# A nanobody at a tryptophan-bearing helix of a fungal kinase domain

A tryptophan on a helix is the landmark of this site, with acidic side chains nearby and a second tryptophan in a neighbouring loop. The target is a serine-threonine/tyrosine-protein kinase catalytic domain-containing protein from Aureobasidium, possibly just one domain of it, and the binder is a nanobody. Every structure and binding effect described here is computed rather than measured.

Target sequence: MEVPILTTQPLFANGEPTGRGLIAFGMDGYIIPMGPASVMKIPKLDATILPDGSLEPDKDNAWKVDGLEIEKEVYRRLHGVIGLASCLNISTNGLELEYYRNGDLEDFVKNNPAPAWTQRLDWIMQVVDFVAACHDRKVLWFDIALRNILLADDWTIRAIDFANSTAAPLDADLDVTDWDGYTSKVELLHVANVIYSISRWEKFQTDCVYEEEWPSADTFPDIRDLVLGQIISQAWQRQYSNILELRHTLRSSQDEEGEP

Starting nanobody: QVQLQESGGGLVQAGGSLRLSCATSTHILDLRAVAWFRQAPGKEREFVAVLMMASGSTDYANSVKNRFTISRDNAKNTVYLQMNSLKPEDTAVYYCAARQRFRYGYTPEKFSNWGQGTQVTVSS

Structure prediction before any mutation:
């Protein structure tokens, strides 16, 4: 089978067509292998190939360039946070990241049986701790989802994809401030969805961006048989004011259960 | 919560130039984007130009491309719209708008913070 005629042409940030070699697609960028254990993330810039053979850059390219600049700032601000994907270099060309051969949790859930509860709980704790660290440094992750949680060689989690994130001013109070309607409280909904997904071993996700569009109770799946069902339910019912309350409740429940 | 104030509008003859200013109450690097929109009498508010603060990238409506330039002065927390080769069709109230997080698109509902507008009138 011949390769189909392309109707789009990937571009570098300077407007030139990308060179030779395989380019792997990510959600917000292109991935270029850099060596055996690293990749380069560049903005996902495309052009339409017009009938006369000329290139018309996609109107959304400017937003992709801007998103990568935000992502660079987030990697700088979160430097040293446990659970952040390893960033090897930040340059004008892009982000050099460690390659995680175990892939992401969304694919792992789809393609593998559930591991022991202790492993699933450990991943849940790591996700909650990572989001708490983000909020401590005034970062709203936004894309809190299984597809953005990678698995390192030691089977710990590594968070990625900050192109849609907010790096708020360092003096911001995340409890009372919104960014065009997006709040730290909406992040608690998405964290709860991840906790549910790992617990059930089944993806569950909502498209909520605004507190006014919080899903109705009948949207949420049954949690009565889940160990963390009460915590998930409390988050879905908006009972936590911030990530620290959710984390505290989670840790307190496990301390009591694990040390009879 | 972000306050925006436009200035620099006025009456100009066709072919002339004006520079509009948009002063912001916050450091402009804390914003994701600042845009100019315009509204002619009896018409809907339309996109003119946008400056994306993290990258410095710009985009323009086709009707103003190569005639208008959006720029900024970070020290003054101000965004500018340089309008050259003005036409009577450019007559409108010009609005500065800002947003604080990433969103695709240039429609007015994508922007949460607006100035009061400044009138630009281009005589034939």
């Amino acid at each position: 089978m011949e390769v189909p005629i392309l109707t789009t042409q990937p571009l570098f940030a300077n407007g030139e067509p990308t060179g030779r070699g395989l380019i792997a697609f990510g959600m917000d960028g292109y991935i270029i292998p850099m060596g055996p254990a690293s990749v380069m993330k560049i903005p996902k810039l495309d052009a339409t190939i017009l009938p006369d053979g000329s290139l018309e850059p996609d109107k959304d390219n400017a937003w992709k360039v801007d998103g990568l600049e935000i992502e660079k700032e987030v990697y700088r601000r979160l430097h040293g946070v446990i659970g952040l994907a390893s960033c090897l270099n930040i340059s004008t060309n892009g982000l050099e990241l460690e390659y995680y051969r175990n892939g992401d949790l969304e694919d792992f859930v789809k393609n593998n049986p559930a591991p022991a509860w202790t492993q699933r709980l450990d991943w849940i704790m790591q996700v909650v701790d990572f989001v708490a660290a983000c909020h401590d440094r005034k970062v709203l992750w936004f894309d809190i989802a299984l597809r953005n949680i990678l698995l390192a060689d030691d089977w710990t989690i590594r968070a990625i994809d900050f192109a849609n994130s907010t790096a708020a001013p360092l003096d911001a109070d995340l409890d009372v401030t919104d960014w065009d309607g997006y709040t730290s409280k909406v992040e608690l909904l998405h964290v709860a969805n991840v906790i549910y997904s790992i617990s059930r071993w089944e993806k569950f996700q909502t498209d909520c961006v605004y507190e006014e569009e919080w899903p109705s109770a009948d949207t949420f799946p049954d949690i009565r048989d889940l160990v963390l069902g009460q915590i998930i339910s409390q988050a879905w019912q908006r009972q936590y004011s911030n990530i620290l309350e959710l984390r505290h409740t989670l840790r307190s429940s496990q301390d009591e259960e694990g040390e009879p | 919560q972000v306050q925006l104030q436009e200035s620099g509008g006025g009456l100009v003859q066709a072919g002339g130039s004006l520079r509009l200013s948009c002063a912001t109450s916050t450091h402009i690097l804390d914003l994701r984007a600042v845009a100019w929109f315009r509204q002619a009498p009896g018409k809907e508010r339309e996109f003119v130009a946008v400056l994306m603060m993290a990258s410095g990238s710009t985009d323009y409506a086709n009707s103003v491309k190569n005639r208008f330039t959006i720029s900024r002065d970070n020290a003054k927390n101000t965004v500018y719209l340089q309008m050259n080769s003005l036409k009577p069709e450019d007559t409108a109230v010009y609005y500065c708008a800002a947003r604080q997080r990433f969103r695709y698109g240039y429609t007015p509902e994508k922007f949460s913070n607006w100035g009061q507008g400044t009138q630009v009138t281009v005589s034939s």

Numbering runs sequentially along each chain, not by an antibody scheme. The target's helix carries W63 and D66, and its loops carry W179, D180 and Y210. All edits are in the binder, and each mutant is built on the running best, initially the starting nanobody.

## Across the binding loops

Does Q100V/R103V give the target a stronger predicted partner than the running best? In CDR3, Q100 rests on target W179 and bonds to D180 through its backbone, while R103 hydrogen-bonds to target Y210.

No, a weaker one. V100 keeps the glutamine's contacts, but V103 has no steady partner, and binder R101 also loses its bond to Y210. Those lost bonds may matter, though the two edits cannot be separated.

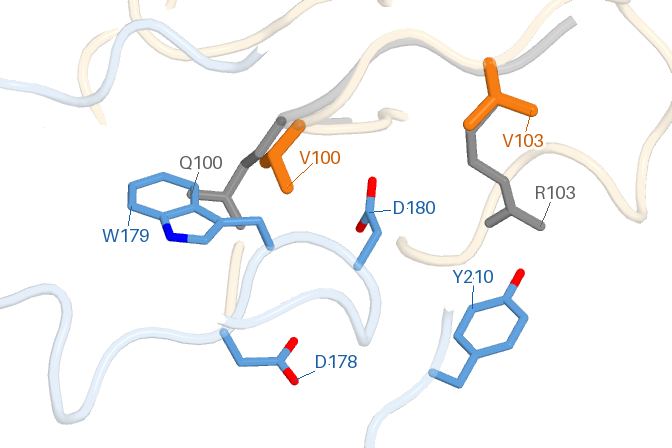
Q100V/R103V near target W179, D180 and Y210, with old side chains gray, new ones orange and target residues blue. Dashes in these pictures mark polar contacts in a single prediction; the description keeps to bonds found in a majority of the models.

Does M52F leave predicted binding unchanged? M52, in CDR2, lies against A62, W63 and D66 of the target helix.

No, it rises sharply, and M52F is carried forward. F52 touches the same residues, and binder R32 gains a bond to the backbone of target A163, although several other contacts with W63 disappear. A rigid aromatic ring probably fits this surface better than flexible methionine.

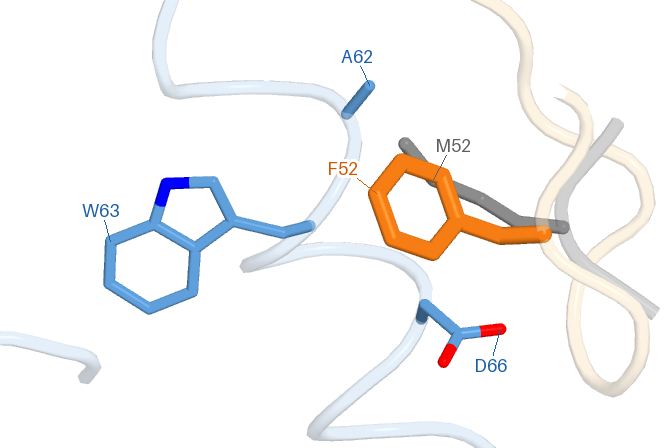
M52F beside target A62, W63 and D66.

What does D30N do to predicted binding? D30, in CDR1, sits against target P169.

It impairs it. N30 only grazes the proline. The edit also removes a negative charge, but no charged partner is evident, so the contacts explain little.

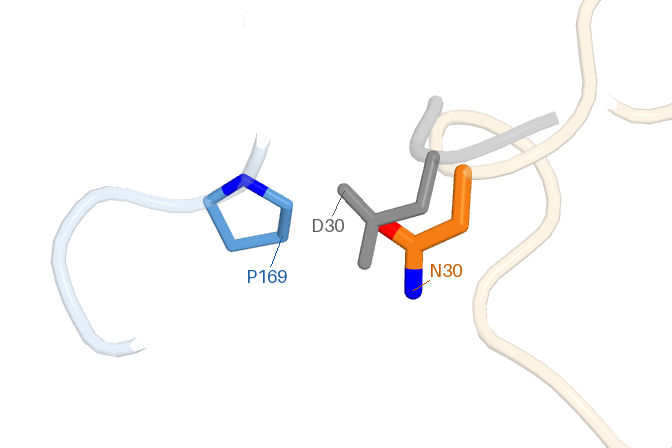
D30N beside target P169.

Which is predicted to bind more strongly, S112V or the running best? S112, in CDR3, hydrogen-bonds to target D180.

Neither; they look equivalent, and serine stays. V112 rests against D180 without the bond, suggesting that this hydroxyl is dispensable.

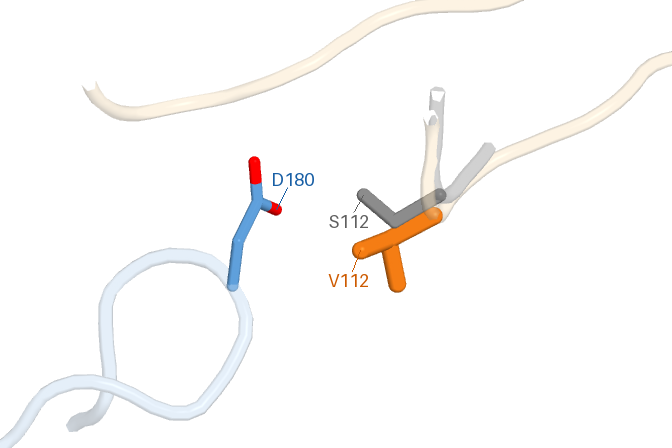
S112V beside target D180.

## CDR3 and its neighbours

Is S57D/R101F predicted to be at least as good as the running best? S57, in CDR2, touches target A62 and bonds to its backbone. R101 lies along target W179, D180 and Y182, bonding to the backbones of W179 and D180.

No, it falls far short, and the mutant cannot be placed reliably on the target. Phenylalanine cannot make arginine's side-chain bonds, and aspartate brings negative charge toward an acidic helix. Either could be responsible.

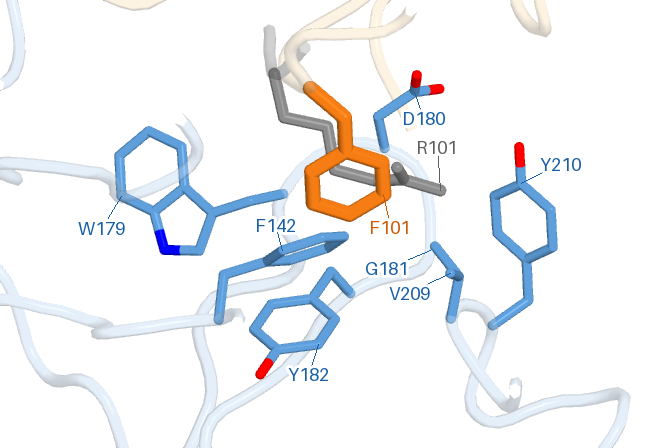
R101F with target W179, D180, Y182 and Y210.

Would F102V make a stronger predicted partner for the target? F102, in CDR3, nestles against target W63 and N164.

No, a weaker one. V102 merely brushes W63, A163 and N164. Valine is probably too short to fill the space between helix and loop that the ring occupies.

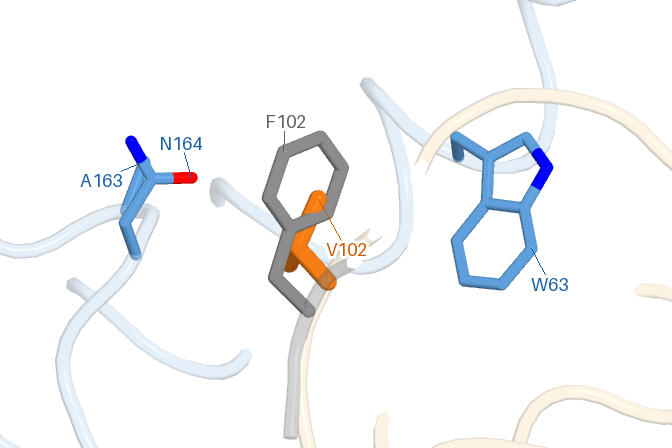
F102V among target W63, A163 and N164.

Is predicted binding the same after Y106F/N113S? Both positions are in CDR3, where Y106 lightly touches target K59 and W63, and N113 lightly touches target D180.

No, it drops steeply. F106 settles against W63, S113 has no steady contact, and binder R101 gains contact with target Y210. These modest changes do not explain so large a loss.

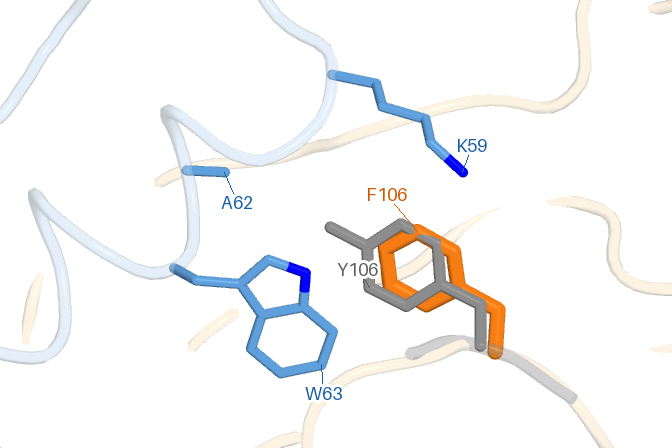
Y106F near target K59, A62 and W63.

How does R101Q/Y104N affect predicted binding? R101 bonds to the backbones of target W179 and D180, while Y104, also in CDR3, bonds to target D60 and leans on W63.

It impairs it severely. Q101 finds target F142 and T166 and stays against W179 and D180, but gives up Y182 and the arginine's bonds to the loop backbone. N104 keeps W63 and loses D60. The shorter side chains may not reach their old partners, though neither edit is tested alone.

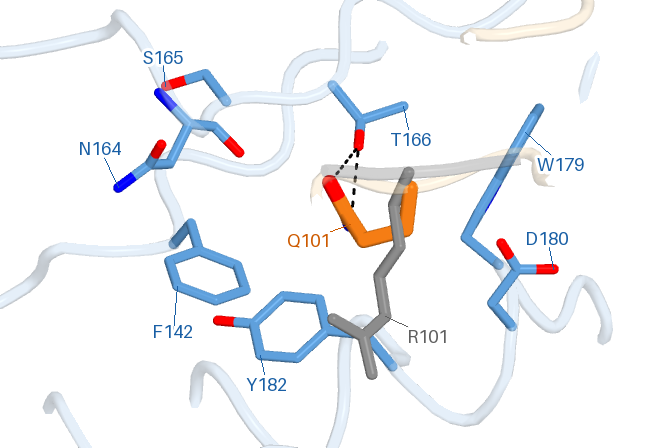
R101Q among target F142, T166, W179, D180 and Y182.

How does R32N/Q100F rank against the running best? R32, in CDR1, forms a salt bridge with target D66, touches I70 and bonds to the backbone of A163. Q100 lies against target W179 and D180.

The running best is predicted to bind far more strongly. F100 preserves the glutamine's contacts, whereas N32 only skims D66 and I70. The missing salt bridge is the likelier cause, although the pairing leaves this uncertain.

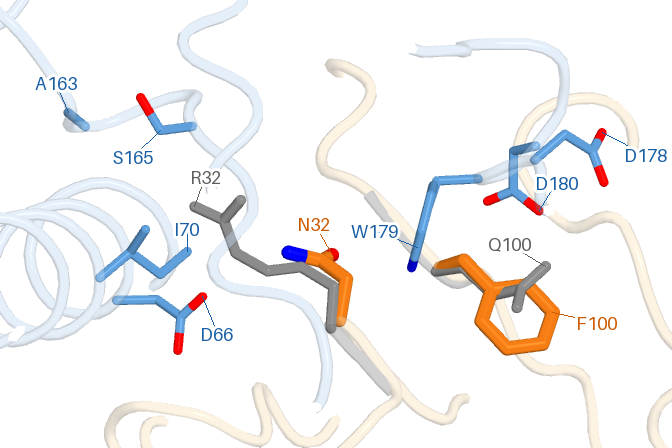
R32N/Q100F with target D66, I70, A163, W179 and D180.

## The edges of the interface

Does D59E/S112V at least match the running best in predicted binding? Binder D59, in CDR2, makes glancing contact with target K59 and A62, and S112 bonds to target D180.

Yes, and surpasses it, so both edits are carried forward. E59 forms a salt bridge with target K59, and binder framework residues Y60 and N62 gain hydrogen bonds to that lysine, although binder K65 brings a like charge close. V112 again rests on D180. Since S112V alone made no difference, glutamate's extra reach probably accounts for the gain.

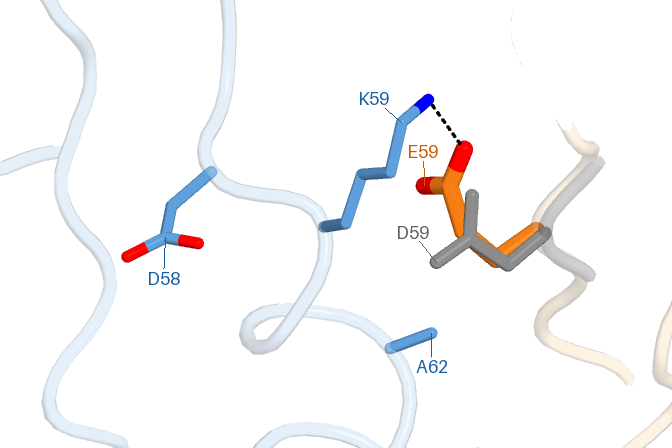
Binder D59E near target D58, K59 and A62.

Does R103M/K110S offer the target a stronger predicted partner? In CDR3, R103 bonds to target Y210, and K110 has no steady target contact.

Yes, a stronger one, and both edits are kept. M103 only grazes Y210 and S110 remains out of contact, so the contacts do not explain the gain. The R103 bond is apparently not essential, which also makes it a doubtful explanation for the Q100V/R103V result.

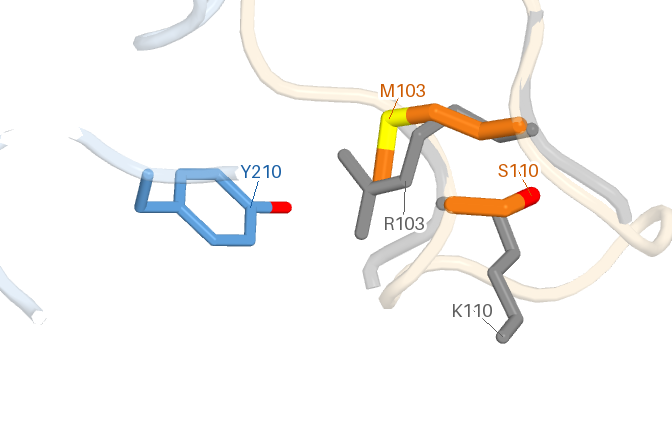
R103M/K110S with target Y210.

## CDR2 and the target helix

Does predicted binding hold steady with S55G/Y106S? S55, in CDR2, touches target V65, D66 and E69, bonding to D66 through both side chain and backbone. Y106 now lies against target K59 and W63 and bonds to the K59 backbone.

No, it falls greatly. G55 retains only a faint contact with E69, S106 keeps only W63, and binder A54 and S57 lose their bonds to the helix. Both edits remove side-chain atoms that touched the target, so either may contribute.

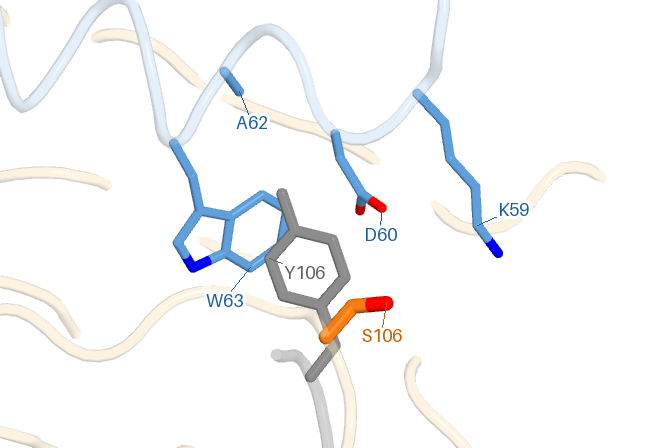
Y106S near target K59, D60, A62 and W63.

What is the predicted effect of F52G/V112T? F52 covers target A62, W63 and D66, while V112 touches target D180.

Binding is expected to be much weaker. T112 adds a bond to D180, but G52 hardly reaches D66, the nanobody shifts, and binder E59 loses its salt bridge. Position 112 accepts both serine and valine, so the missing ring is the likelier cause.

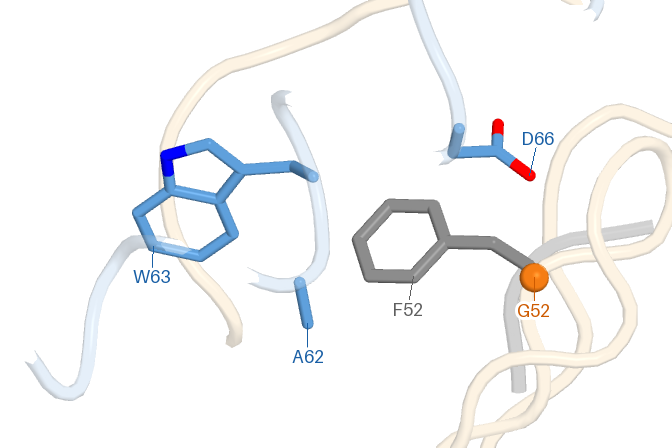
F52G beside target A62, W63 and D66.

Between R32I/F52S and the running best, which should bind more strongly? R32 pairs with target D66 and contacts I70 and A163, and F52 lies over target A62, W63 and D66.

The running best, by a wide predicted margin. I32 keeps only I70, S52 trades the ring's packing for a bond to D66, and the nanobody again shifts. One new hydrogen bond seems a poor substitute for a salt bridge and an aromatic surface together.

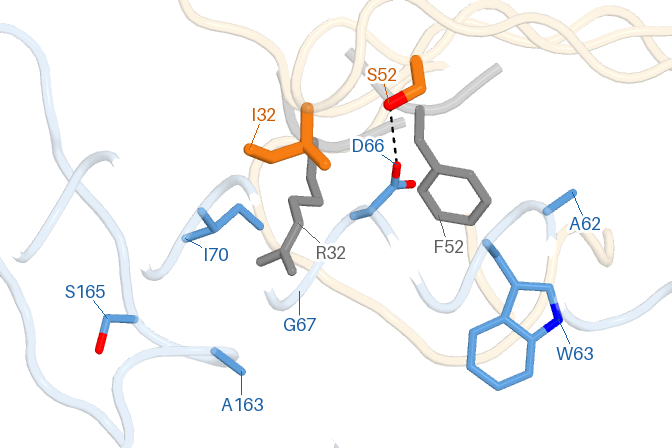
R32I/F52S among target W63, D66, I70 and A163.

Does S55I meet the standard of the running best? S55 sits against target V65, D66 and E69 and hydrogen-bonds to D66.

No, it is predicted to fall well below it. I55 touches the same residues without bonding to D66, and binder A54 loses its own bond to D66. New contacts elsewhere, including a salt bridge from binder R32 to target E73, do not compensate. This spot appears to need a small polar side chain.

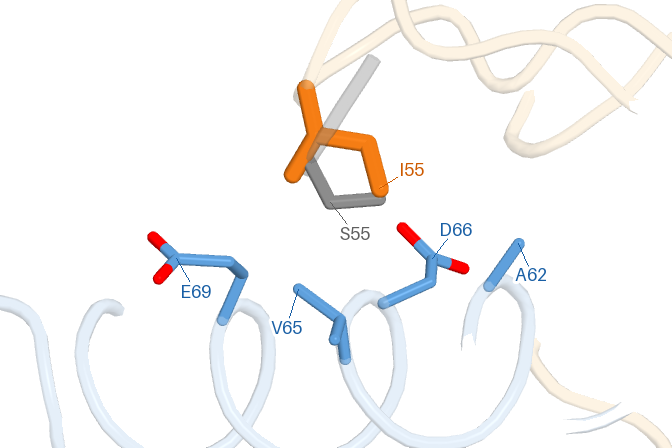
S55I beside target V65, D66 and E69.

Is T58P/E59Q a stronger predicted partner than the running best? In CDR2, T58 brushes target A62, and E59 forms the salt bridge with target K59.

No, a weaker one. P58 still brushes A62, and Q59 bonds to the lysine's backbone but cannot pair with its charge. Binder S57 and Y60 lose their bonds too. The lost charge, a backbone constrained by proline, or both may be responsible.

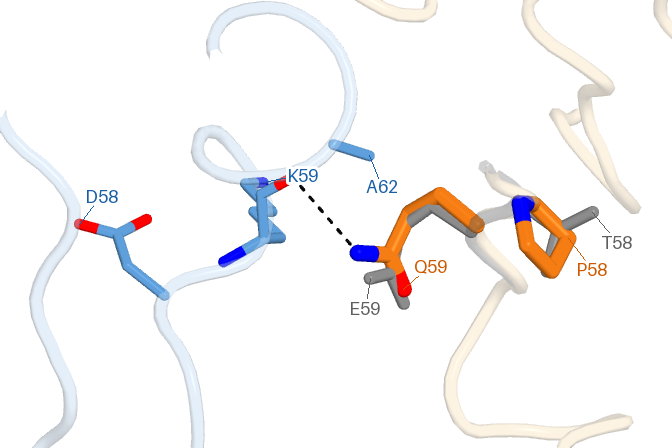
T58P/E59Q near target D58, K59 and A62.

Does E59D/F102V leave predicted binding where it is? Binder E59 pairs with target K59, and F102 sits against target W63 and N164.

No, it goes down markedly. D59 scarcely reaches the lysine, and V102 keeps only a light touch on N164. F102V was already unfavorable alone, and losing the salt bridge probably adds to the cost.

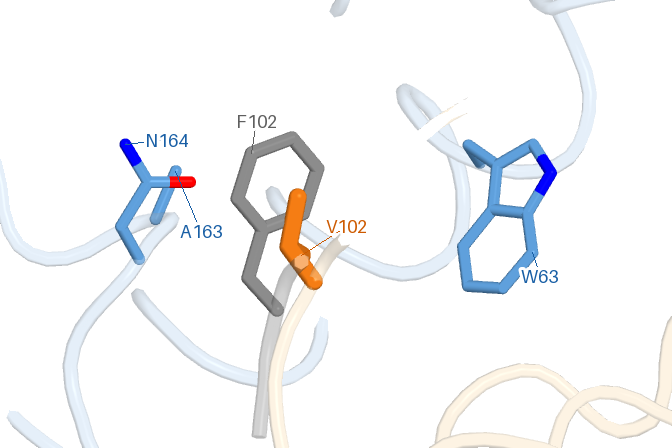
F102V with target W63, A163 and N164.

## The whole interface

The best design overall carries M52F/D59E/R103M/K110S/S112V. Its interface is modelled with confidence, and it is predicted to bind far better than the starting nanobody.

Final nanobody: QVQLQESGGGLVQAGGSLRLSCATSTHILDLRAVAWFRQAPGKEREFVAVLFMASGSTEYANSVKNRFTISRDNAKNTVYLQMNSLKPEDTAVYYCAARQRFMYGYTPESFVNWGQGTQVTVSS

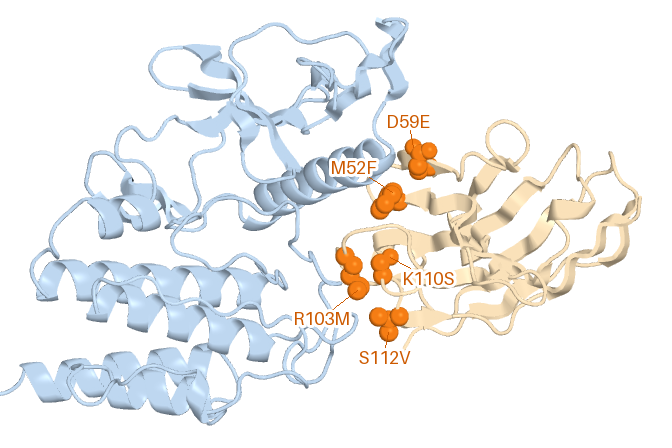
The final complex, with the target pale blue, the binder pale orange and side chains that differ from the start as orange spheres.

The predictions favor aromatic rings at binder positions 52 and 102, against target W63, and a small hydrogen-bonding serine at 55, facing target D66. Each preference is supported by a single edit, as is the less well explained preference for aspartate at 30.

Evidence from paired edits favors arginine at binder position 32 to pair with target D66, glutamate at 59 to reach target K59, and arginine at 101 to bond with the backbone of target W179 and D180. Tyrosines at 104 and 106 also look worth keeping. Position 112 tolerates serine or valine, and methionine at 103 with serine at 110 is favored for reasons the contacts leave open.

The predictions argue against shrinking the rings around target W63, putting hydrophobic bulk at binder position 55, and shortening or neutralizing the side chains that reach target D66 and K59.